A tryptophan on a loop near the end of the chain was the landmark of this binding site. Around it lay a second tryptophan, a glycine-rich strand and helices carrying both greasy and charged side chains. The target was a DUF469 domain-containing protein from Burkholderiales.

Its sequence, as modelled, was: MKWNPPPSRHRSRRLRKKLRIGEFREWGFRVDVELHRPLAFEEQNALLSALLDESIEARGLAYGGSVGGGFVSRWGRGSATEDDREAVSAWLSAREEVKAVTAGPLRDAWHDGPHYA

The starting minibinder, 92 residues long, was: MEKINIEELKEKLMENVKKVLDSPEKVESREFQYLNVIVTIEKFGKILYVYAFDPEVGIETLIVAKKEKMYKLLELMEKFGEKVLEKQEELQ

In silico complex, binder last:
């Protein structure tokens, strides 16, 4: 699953804010999750539900992905932070289902081509 | 290229999500198209997956939400629609 644009030289502050560019860039991060084994339907459902409830939504974040990983950004306006990156990674790493977690660097959640073709 | 109407996209999304949620099956999927945007909705137990893709402007998103959190789904679809409209205006 892939996620993830663009230029401007003379845009006003109001327009930069609307387009989420320059100082108004919104940052997010990817997590990749290695599981010890394939999970059954109920196990996947439980893990995703818990991730959303206890880590993602609890911090005002949004998630696009599966039990094997996804992209984390802030719900609404604003950015995910390094603290969010560390907290989500730690939450996932503490799960018995999870063998390893790789959290990517903060990157543009709005315009970055890898996630939004 | 016809520009999307974000409120209309959201309305069509909710119509199709309702049908998926009304299904008695734990896993159920539905696809619809609005202009060039292809949207796939999948119920996976307590989870809704919504994948949206506009091939004409190369914008896609995957949204994951618990089914009782519909307002989050709509907000994230709105952000997708804004990205598509921005790109359409760039190309016009």
């Amino acid at each position: 699953m892939k996620w993830n644009p663009p230029p401007s030289r003379h845009r006003s502050r109001r327009l930069r804010k609307k387009l989420r560019i320059g100082e108004f860039r919104e940052w997010g991060f990817r997590v990749d999750v290695e599981l010890h084994r394939p999970l059954a339907f109920e196990e996947q459902n439980a893990l995703l539900s818990a991730l959303l409830d206890e880590s993602i939504e609890a911090r005002g974040l949004a998630y696009g992905g599966s039990v094997g990983g996804g992209f984390v950004s802030r719900w609404g306006r604003g950015s995910a932070t390094e603290d969010d990156r560390e907290a989500v990674s730690a939450w996932l790493s503490a799960r018995e289902e999870v063998k390893a977690v790789t959290a990517g660097p903060l990157r543009d959640a709005w315009h970055d081509g890898p996630h939004y073709a | 290229m016809e520009k999307i109407n974000i409120e209309e996209l959201k309305e069509k999304l909710m119509e199709n999500v309702k049908k998926v949620l009304d299904s008695p099956e734990k896993v159920e999927s539905r696809e619809f198209q609005y202009l060039n945007v292809i949207v796939t909705i999948e119920k996976f137990g307590k989870i809704l997956y919504v994948y949206a893709f506009d091939p004409e402007v190369g914008i896609e998103t995957l949204i994951v939400a618990k089914k009782e959190k519909m307002y989050k789904l709509l907000e994230l679809m709105e952000k997708f629609g804004e990205k598509v409209l921005e790109k359409q205006e760039e190309l016009q």

None of these binders was made or assayed; every structure and outcome was computed. Each mutant was built on the working design, the best sequence up to that point, and compared with it.

The first mutant changed the binder's glycine 45 to glutamate. This glycine sat in a loop and only grazed the target's Phe41 and Asn45. The mutant scored far below the working design, and the binder could no longer be placed on the target with confidence. With so little contact to lose, the cause may have lain in the shape of the loop.

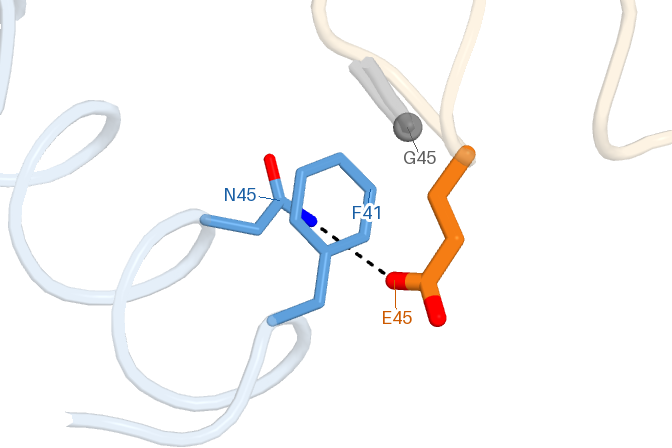
Glycine 45 to glutamate, with the old residue in gray, the new one in orange and the target's Phe41 and Asn45 in blue. Each close-up shows one of several predicted models, with close polar atoms joined by dashes; the text counts only contacts that most of the models share.

The same lightly touching position was then changed from glycine 45 to asparagine. Predicted binding was greatly reduced, and no reliable complex emerged. Asparagine is neutral and can often stand in for glycine in a turn, so charge alone seemed unlikely to explain the trouble here.

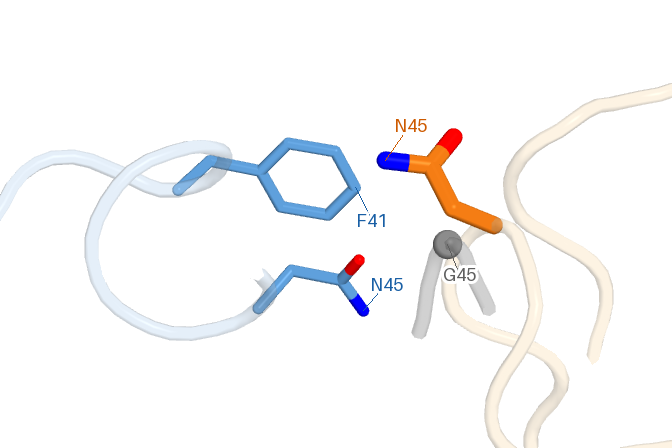
Glycine 45 to asparagine, beside the target's Phe41 and Asn45.

On the binder's third strand, a mutant took isoleucine 47 to glutamate. The isoleucine had rested against Leu48 on a target helix. This one came out far behind in the prediction, with no dependable placement. Pressing a charge against a leucine probably meant shedding water with nothing gained in return.

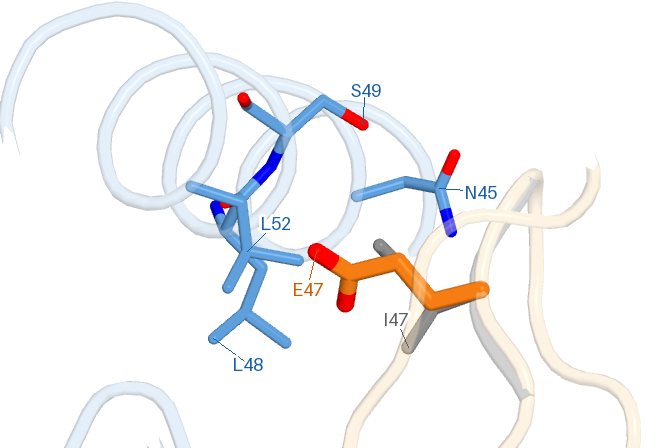
Isoleucine 47 to glutamate, overlaid on the earlier pose near the target's Asn45, Leu48, Ser49 and Leu52.

Another swap, isoleucine 47 to alanine, left a methyl group facing the target's Leu48. It too scored far below the working design, and its position on the target was uncertain. Alanine is nonpolar, but it was presumably too short to fill the space.

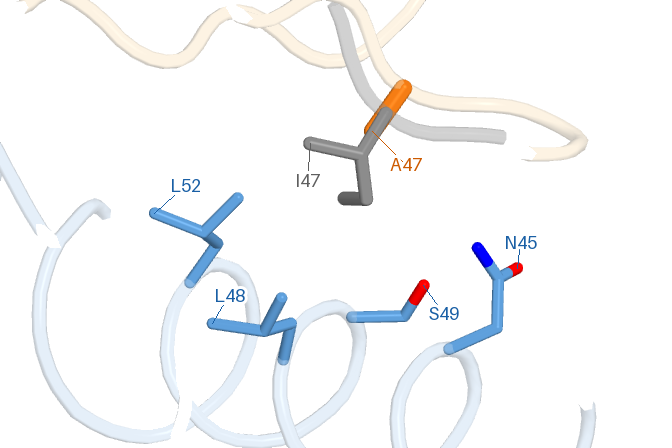
Isoleucine 47 to alanine, overlaid on the earlier pose near the target's Leu48 and Leu52.

Isoleucine 47 to threonine kept a branched side chain opposite the target's Leu48. Again predicted binding was sharply reduced, without a trustworthy complex. Threonine is smaller and more polar than isoleucine, which suggested that branching could not substitute for hydrophobic bulk.

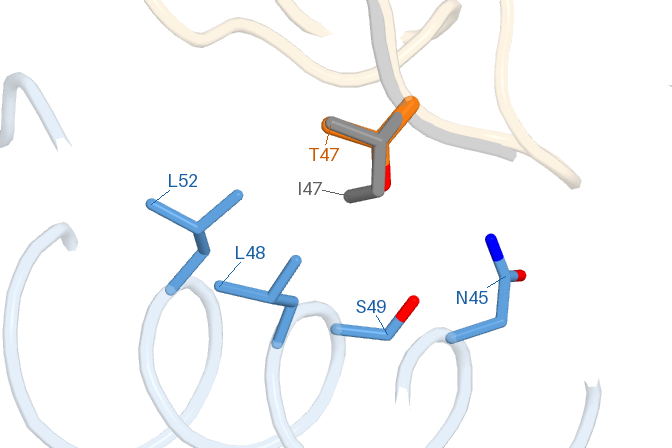
Isoleucine 47 to threonine, overlaid on the earlier pose near the target's Leu48 and Ser49.

On the binder's second strand came phenylalanine 44 to valine. The phenylalanine had lain against the target's Phe41, Gln44 and Asn45, with its backbone hydrogen-bonded to Asn45. The mutant came out behind in the prediction, and its new contacts could not be read reliably. Valine likely could not cover the surface that the flat ring had covered.

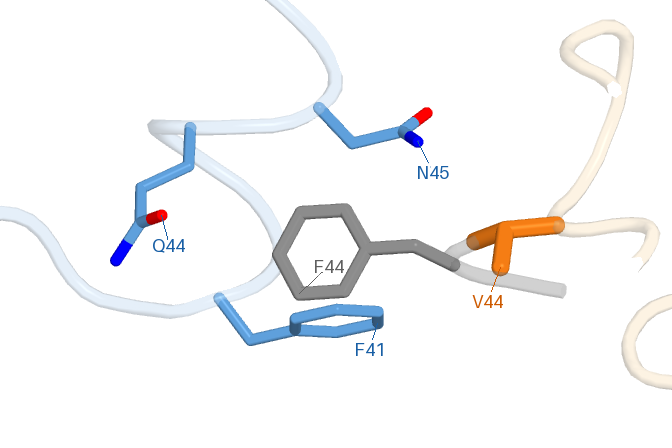
Phenylalanine 44 to valine, with the target's Phe41, Gln44 and Asn45.

The next swap, valine 64 to tyrosine, fell on the binder's fourth strand. The valine had shared a backbone-to-backbone hydrogen bond with the target's Tyr63 and nestled against Tyr63, Gly64 and Gly65. Predicted binding was reduced, and no convincing arrangement was found. Where two backbones ran so close, there may have been too little room for a ring.

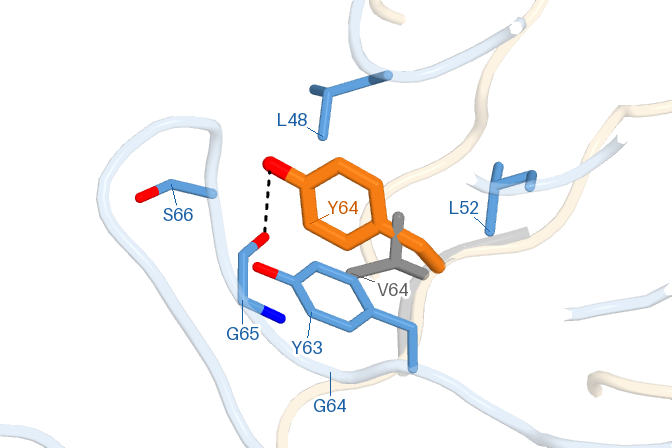
Valine 64 to tyrosine, with the target's Leu48, Leu52, Tyr63, Gly64 and Gly65.

Further along that strand, a mutant changed lysine 66 to tryptophan. The lysine had leaned on the target's Leu52 and Asp53 and formed a salt bridge with the aspartate. It scored far below the working design and could not be placed securely. Tryptophan cannot make that salt bridge and is much bulkier, and either difference could have been responsible.

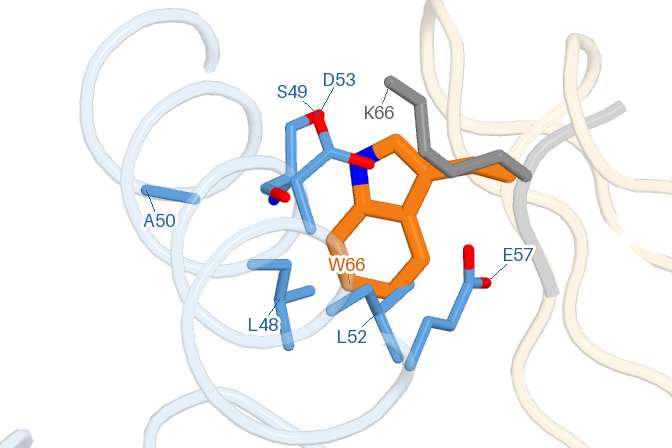
Lysine 66 to tryptophan, overlaid on the earlier pose near the target's Leu52, Asp53 and Glu57.

The binder residue facing the target's Leu48 then went from isoleucine 47 to tyrosine. This mutant came out behind in the prediction, though less severely than the earlier swaps there, and its placement was also doubtful. The ring perhaps supplied some hydrophobic surface while fitting less well than isoleucine.

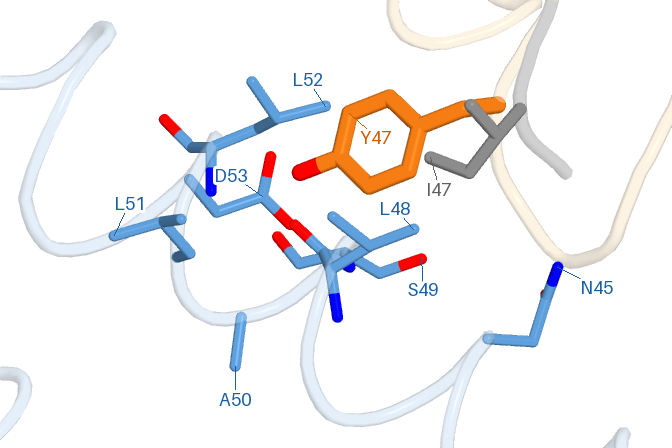
Isoleucine 47 to tyrosine, overlaid on the earlier pose near the target's Leu48, Ser49 and Leu52.

Isoleucine 59 to lysine altered a residue on the binder's fourth strand that had no consistent contact with the target. The mutant scored below the working design. The lysine hydrogen-bonded to the backbone of the target's Trp110, but the binder shifted: its Glu60 left the target's Tyr116, and its Lys79 lost a hydrogen bond to the backbone of the target's Gly76. The new bond apparently did not repay those losses.

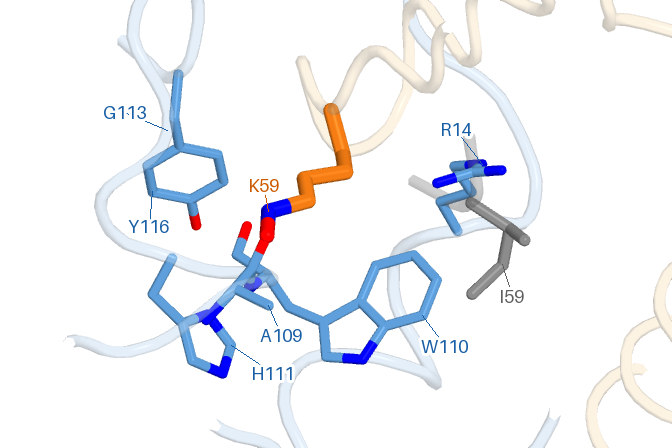
Isoleucine 59 to lysine, with the old binder overlaid on the new pose near the target's Trp110, His111 and Tyr116.

On the binder's second helix, lysine 79 to glutamate reversed a charge. The lysine had formed a salt bridge with the target's Glu26, hydrogen-bonded to the backbone of Gly76 and touched Trp110. Predicted binding was essentially unchanged, and the swap was not kept. Glutamate retained only the bond to Gly76, and the contacts did not explain why losing the rest cost so little.

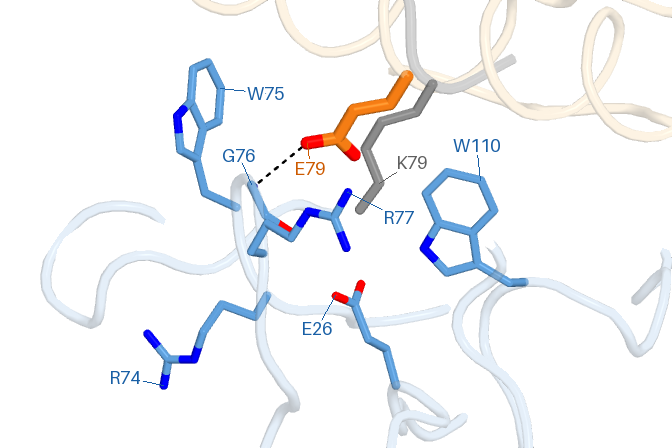
Lysine 79 to glutamate, with the target's Glu26, Gly76 and Trp110.

Phenylalanine 44 to isoleucine replaced the binder ring that lay on the target's Phe41, Gln44 and Asn45. The mutant came out far behind in the prediction, with no credible complex. Isoleucine is larger than valine yet fared worse, so size alone was not the explanation. Both results suggested a preference for a flat aromatic side chain over a branched one.

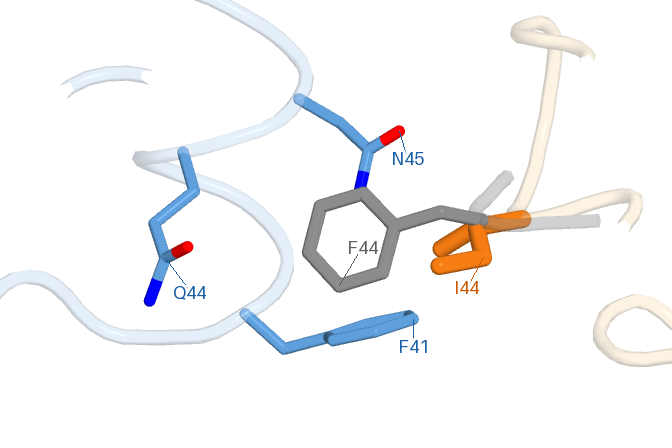
Phenylalanine 44 to isoleucine, with the target's Phe41, Gln44 and Asn45.

Next door, glycine 45 to proline changed the binder loop where it brushed the target's Phe41 and Asn45. Predicted binding was greatly reduced, and the binder's position was unresolved. Charged, neutral and rigid replacements had now behaved alike, so the loop probably needed either glycine's backbone freedom or its lack of a side chain.

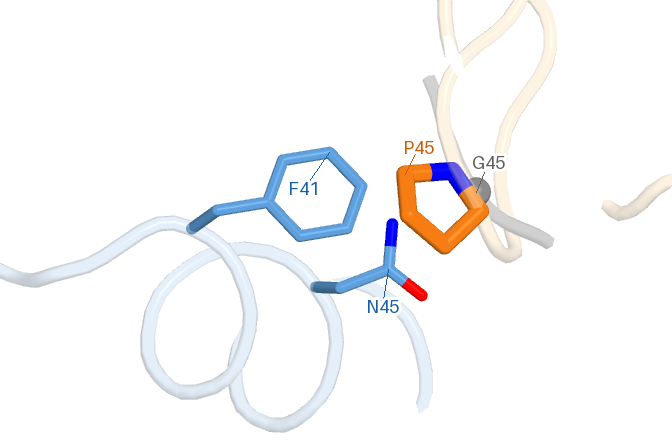
Glycine 45 to proline, overlaid on the earlier pose beside the target's Phe41 and Asn45.

On the binder's first strand, valine 27 to tyrosine enlarged another residue that rested on the target's Phe41. This mutant scored below the working design and gave no reliable picture of its contacts. With the binder's Lys26 and Phe44 already gathered around that phenylalanine, another ring may have crowded the cluster.

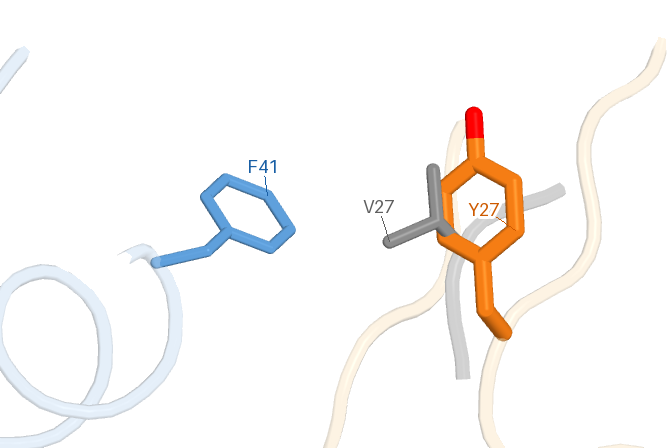
Valine 27 to tyrosine, beside the target's Phe41.

Back on the binder's second helix, a mutant took lysine 83 to leucine. The lysine had lain against the target's Trp110. Predicted binding was greatly improved, and this became the working design. Leucine touched both Trp110 and the target's Leu19, probably suiting that hydrophobic patch better than a charged residue had. Elsewhere, the binder's Ile59 reached Trp110, its Ile63 met the target's Trp75, and its Glu75 hydrogen-bonded to Trp75, while its Leu76 left the target's Ala62. Some of the gain may have come from this wider settling.

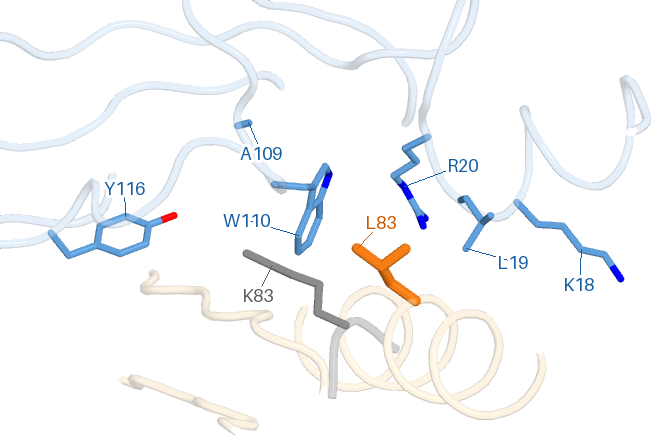
Lysine 83 to leucine, with the target's Lys18, Leu19, Arg20 and Trp110.

With Leu83 in place, the next binder swap was valine 64 to threonine. The valine now touched the target's Leu48 as well as Tyr63, Gly64 and Gly65, and still had its backbone bond to Tyr63. The mutant came out ahead in the prediction and was carried forward as the working design. Threonine kept the backbone bond and packing with Tyr63, gave up the other packing and hydrogen-bonded to the backbone of Gly65. Unlike tyrosine, it offered a hydroxyl on a valine-sized frame, which likely suited the accessible backbone of a glycine-rich strand.

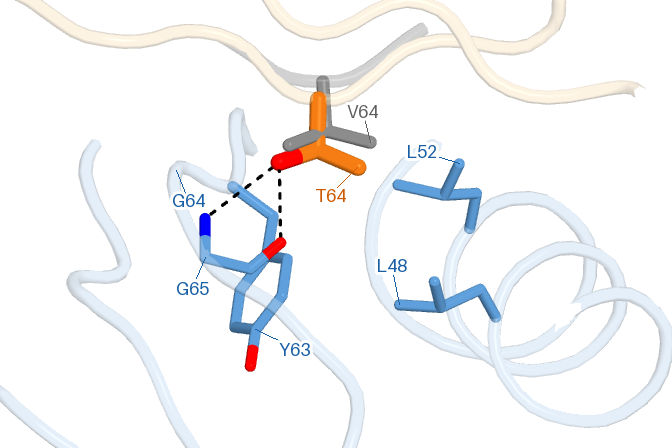
Valine 64 to threonine, with the target's Leu48, Tyr63, Gly64 and Gly65.

Glutamate 86 to tryptophan followed, a helical turn beyond the binder's Leu83. In the working design, this glutamate rested against the target's Lys18. The mutant scored far below that design, and no dependable complex was found. A bulky ring may have fitted poorly beside a stretch of target rich in lysine and arginine, where an acidic residue was a more natural partner.

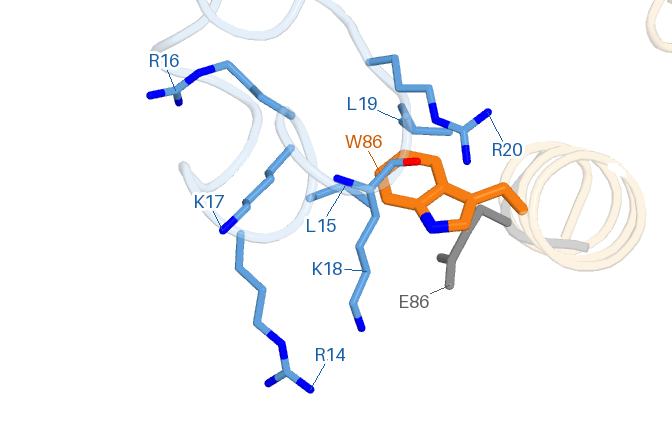
Glutamate 86 to tryptophan, overlaid on the earlier pose near the target's Arg14, Leu15, Lys18 and Leu19.

On the binder's fourth strand, leucine 62 to threonine shortened a side chain that touched the target's Gly64 and Tyr116. Predicted binding was about the same, and the leucine stayed. Threonine kept the contact with Gly64 and traded Tyr116 for Pro114. The binder's Phe44, Tyr49 and Ile59 gained packing against the target's Asn45, Gly65 and His111, respectively. Meanwhile its Glu60 and Lys72 lost packing against the target's Tyr116 and Glu57, and its Glu75 lost the hydrogen bond to Trp75. The gains and losses seemed to cancel.

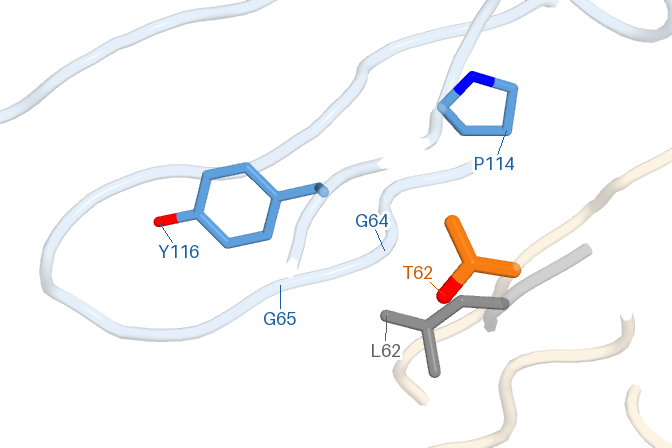
Leucine 62 to threonine, with the target's Gly64, Gly65, Pro114 and Tyr116.

The best design of the series carried two swaps, lysine 83 to leucine and valine 64 to threonine. It scored far above the start, and its interface was predicted with confidence.

Its sequence was: MEKINIEELKEKLMENVKKVLDSPEKVESREFQYLNVIVTIEKFGKILYVYAFDPEVGIETLITAKKEKMYKLLELMEKFGELVLEKQEELQ

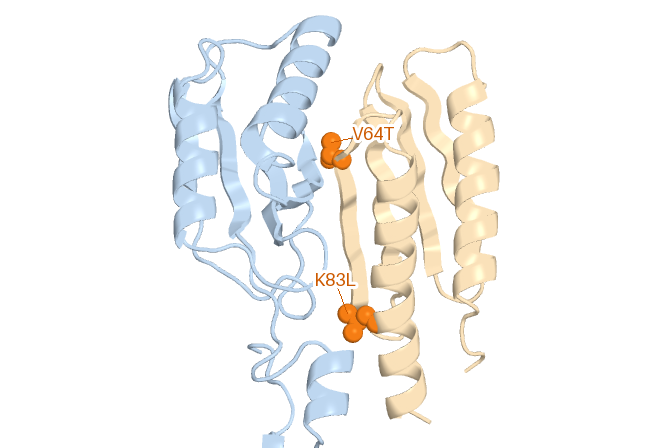
The whole final complex, with the target in pale blue, the binder in pale orange and the side chains that differ from the start as orange spheres.

What, then, did this target want from a binder? The predictions favored leucine at binder position 83, where it finally lay among the target's Leu19, Trp110 and His111. At position 64 they favored threonine, compact enough to preserve the strand pairing and able to hydrogen-bond to the target's backbone. Along the target helix bearing Phe41 and Leu48, they favored keeping the binder's small valine at 27, aromatic ring at 44, glycine at 45 and hydrophobic isoleucine at 47. Lysine at binder position 66, facing the target's Asp53, and glutamate at 86, facing its Lys18, were each much preferred to tryptophan, the only alternative tried.

Binder positions 62 and 79 each tolerated the one swap made there. What the predictions argued against was replacing Gly45, putting a small, polar or aromatic residue at 47, trading the ring at 44 for a branched side chain, placing lysine at 59, or bringing a large ring into 27, 64, 66 or 86.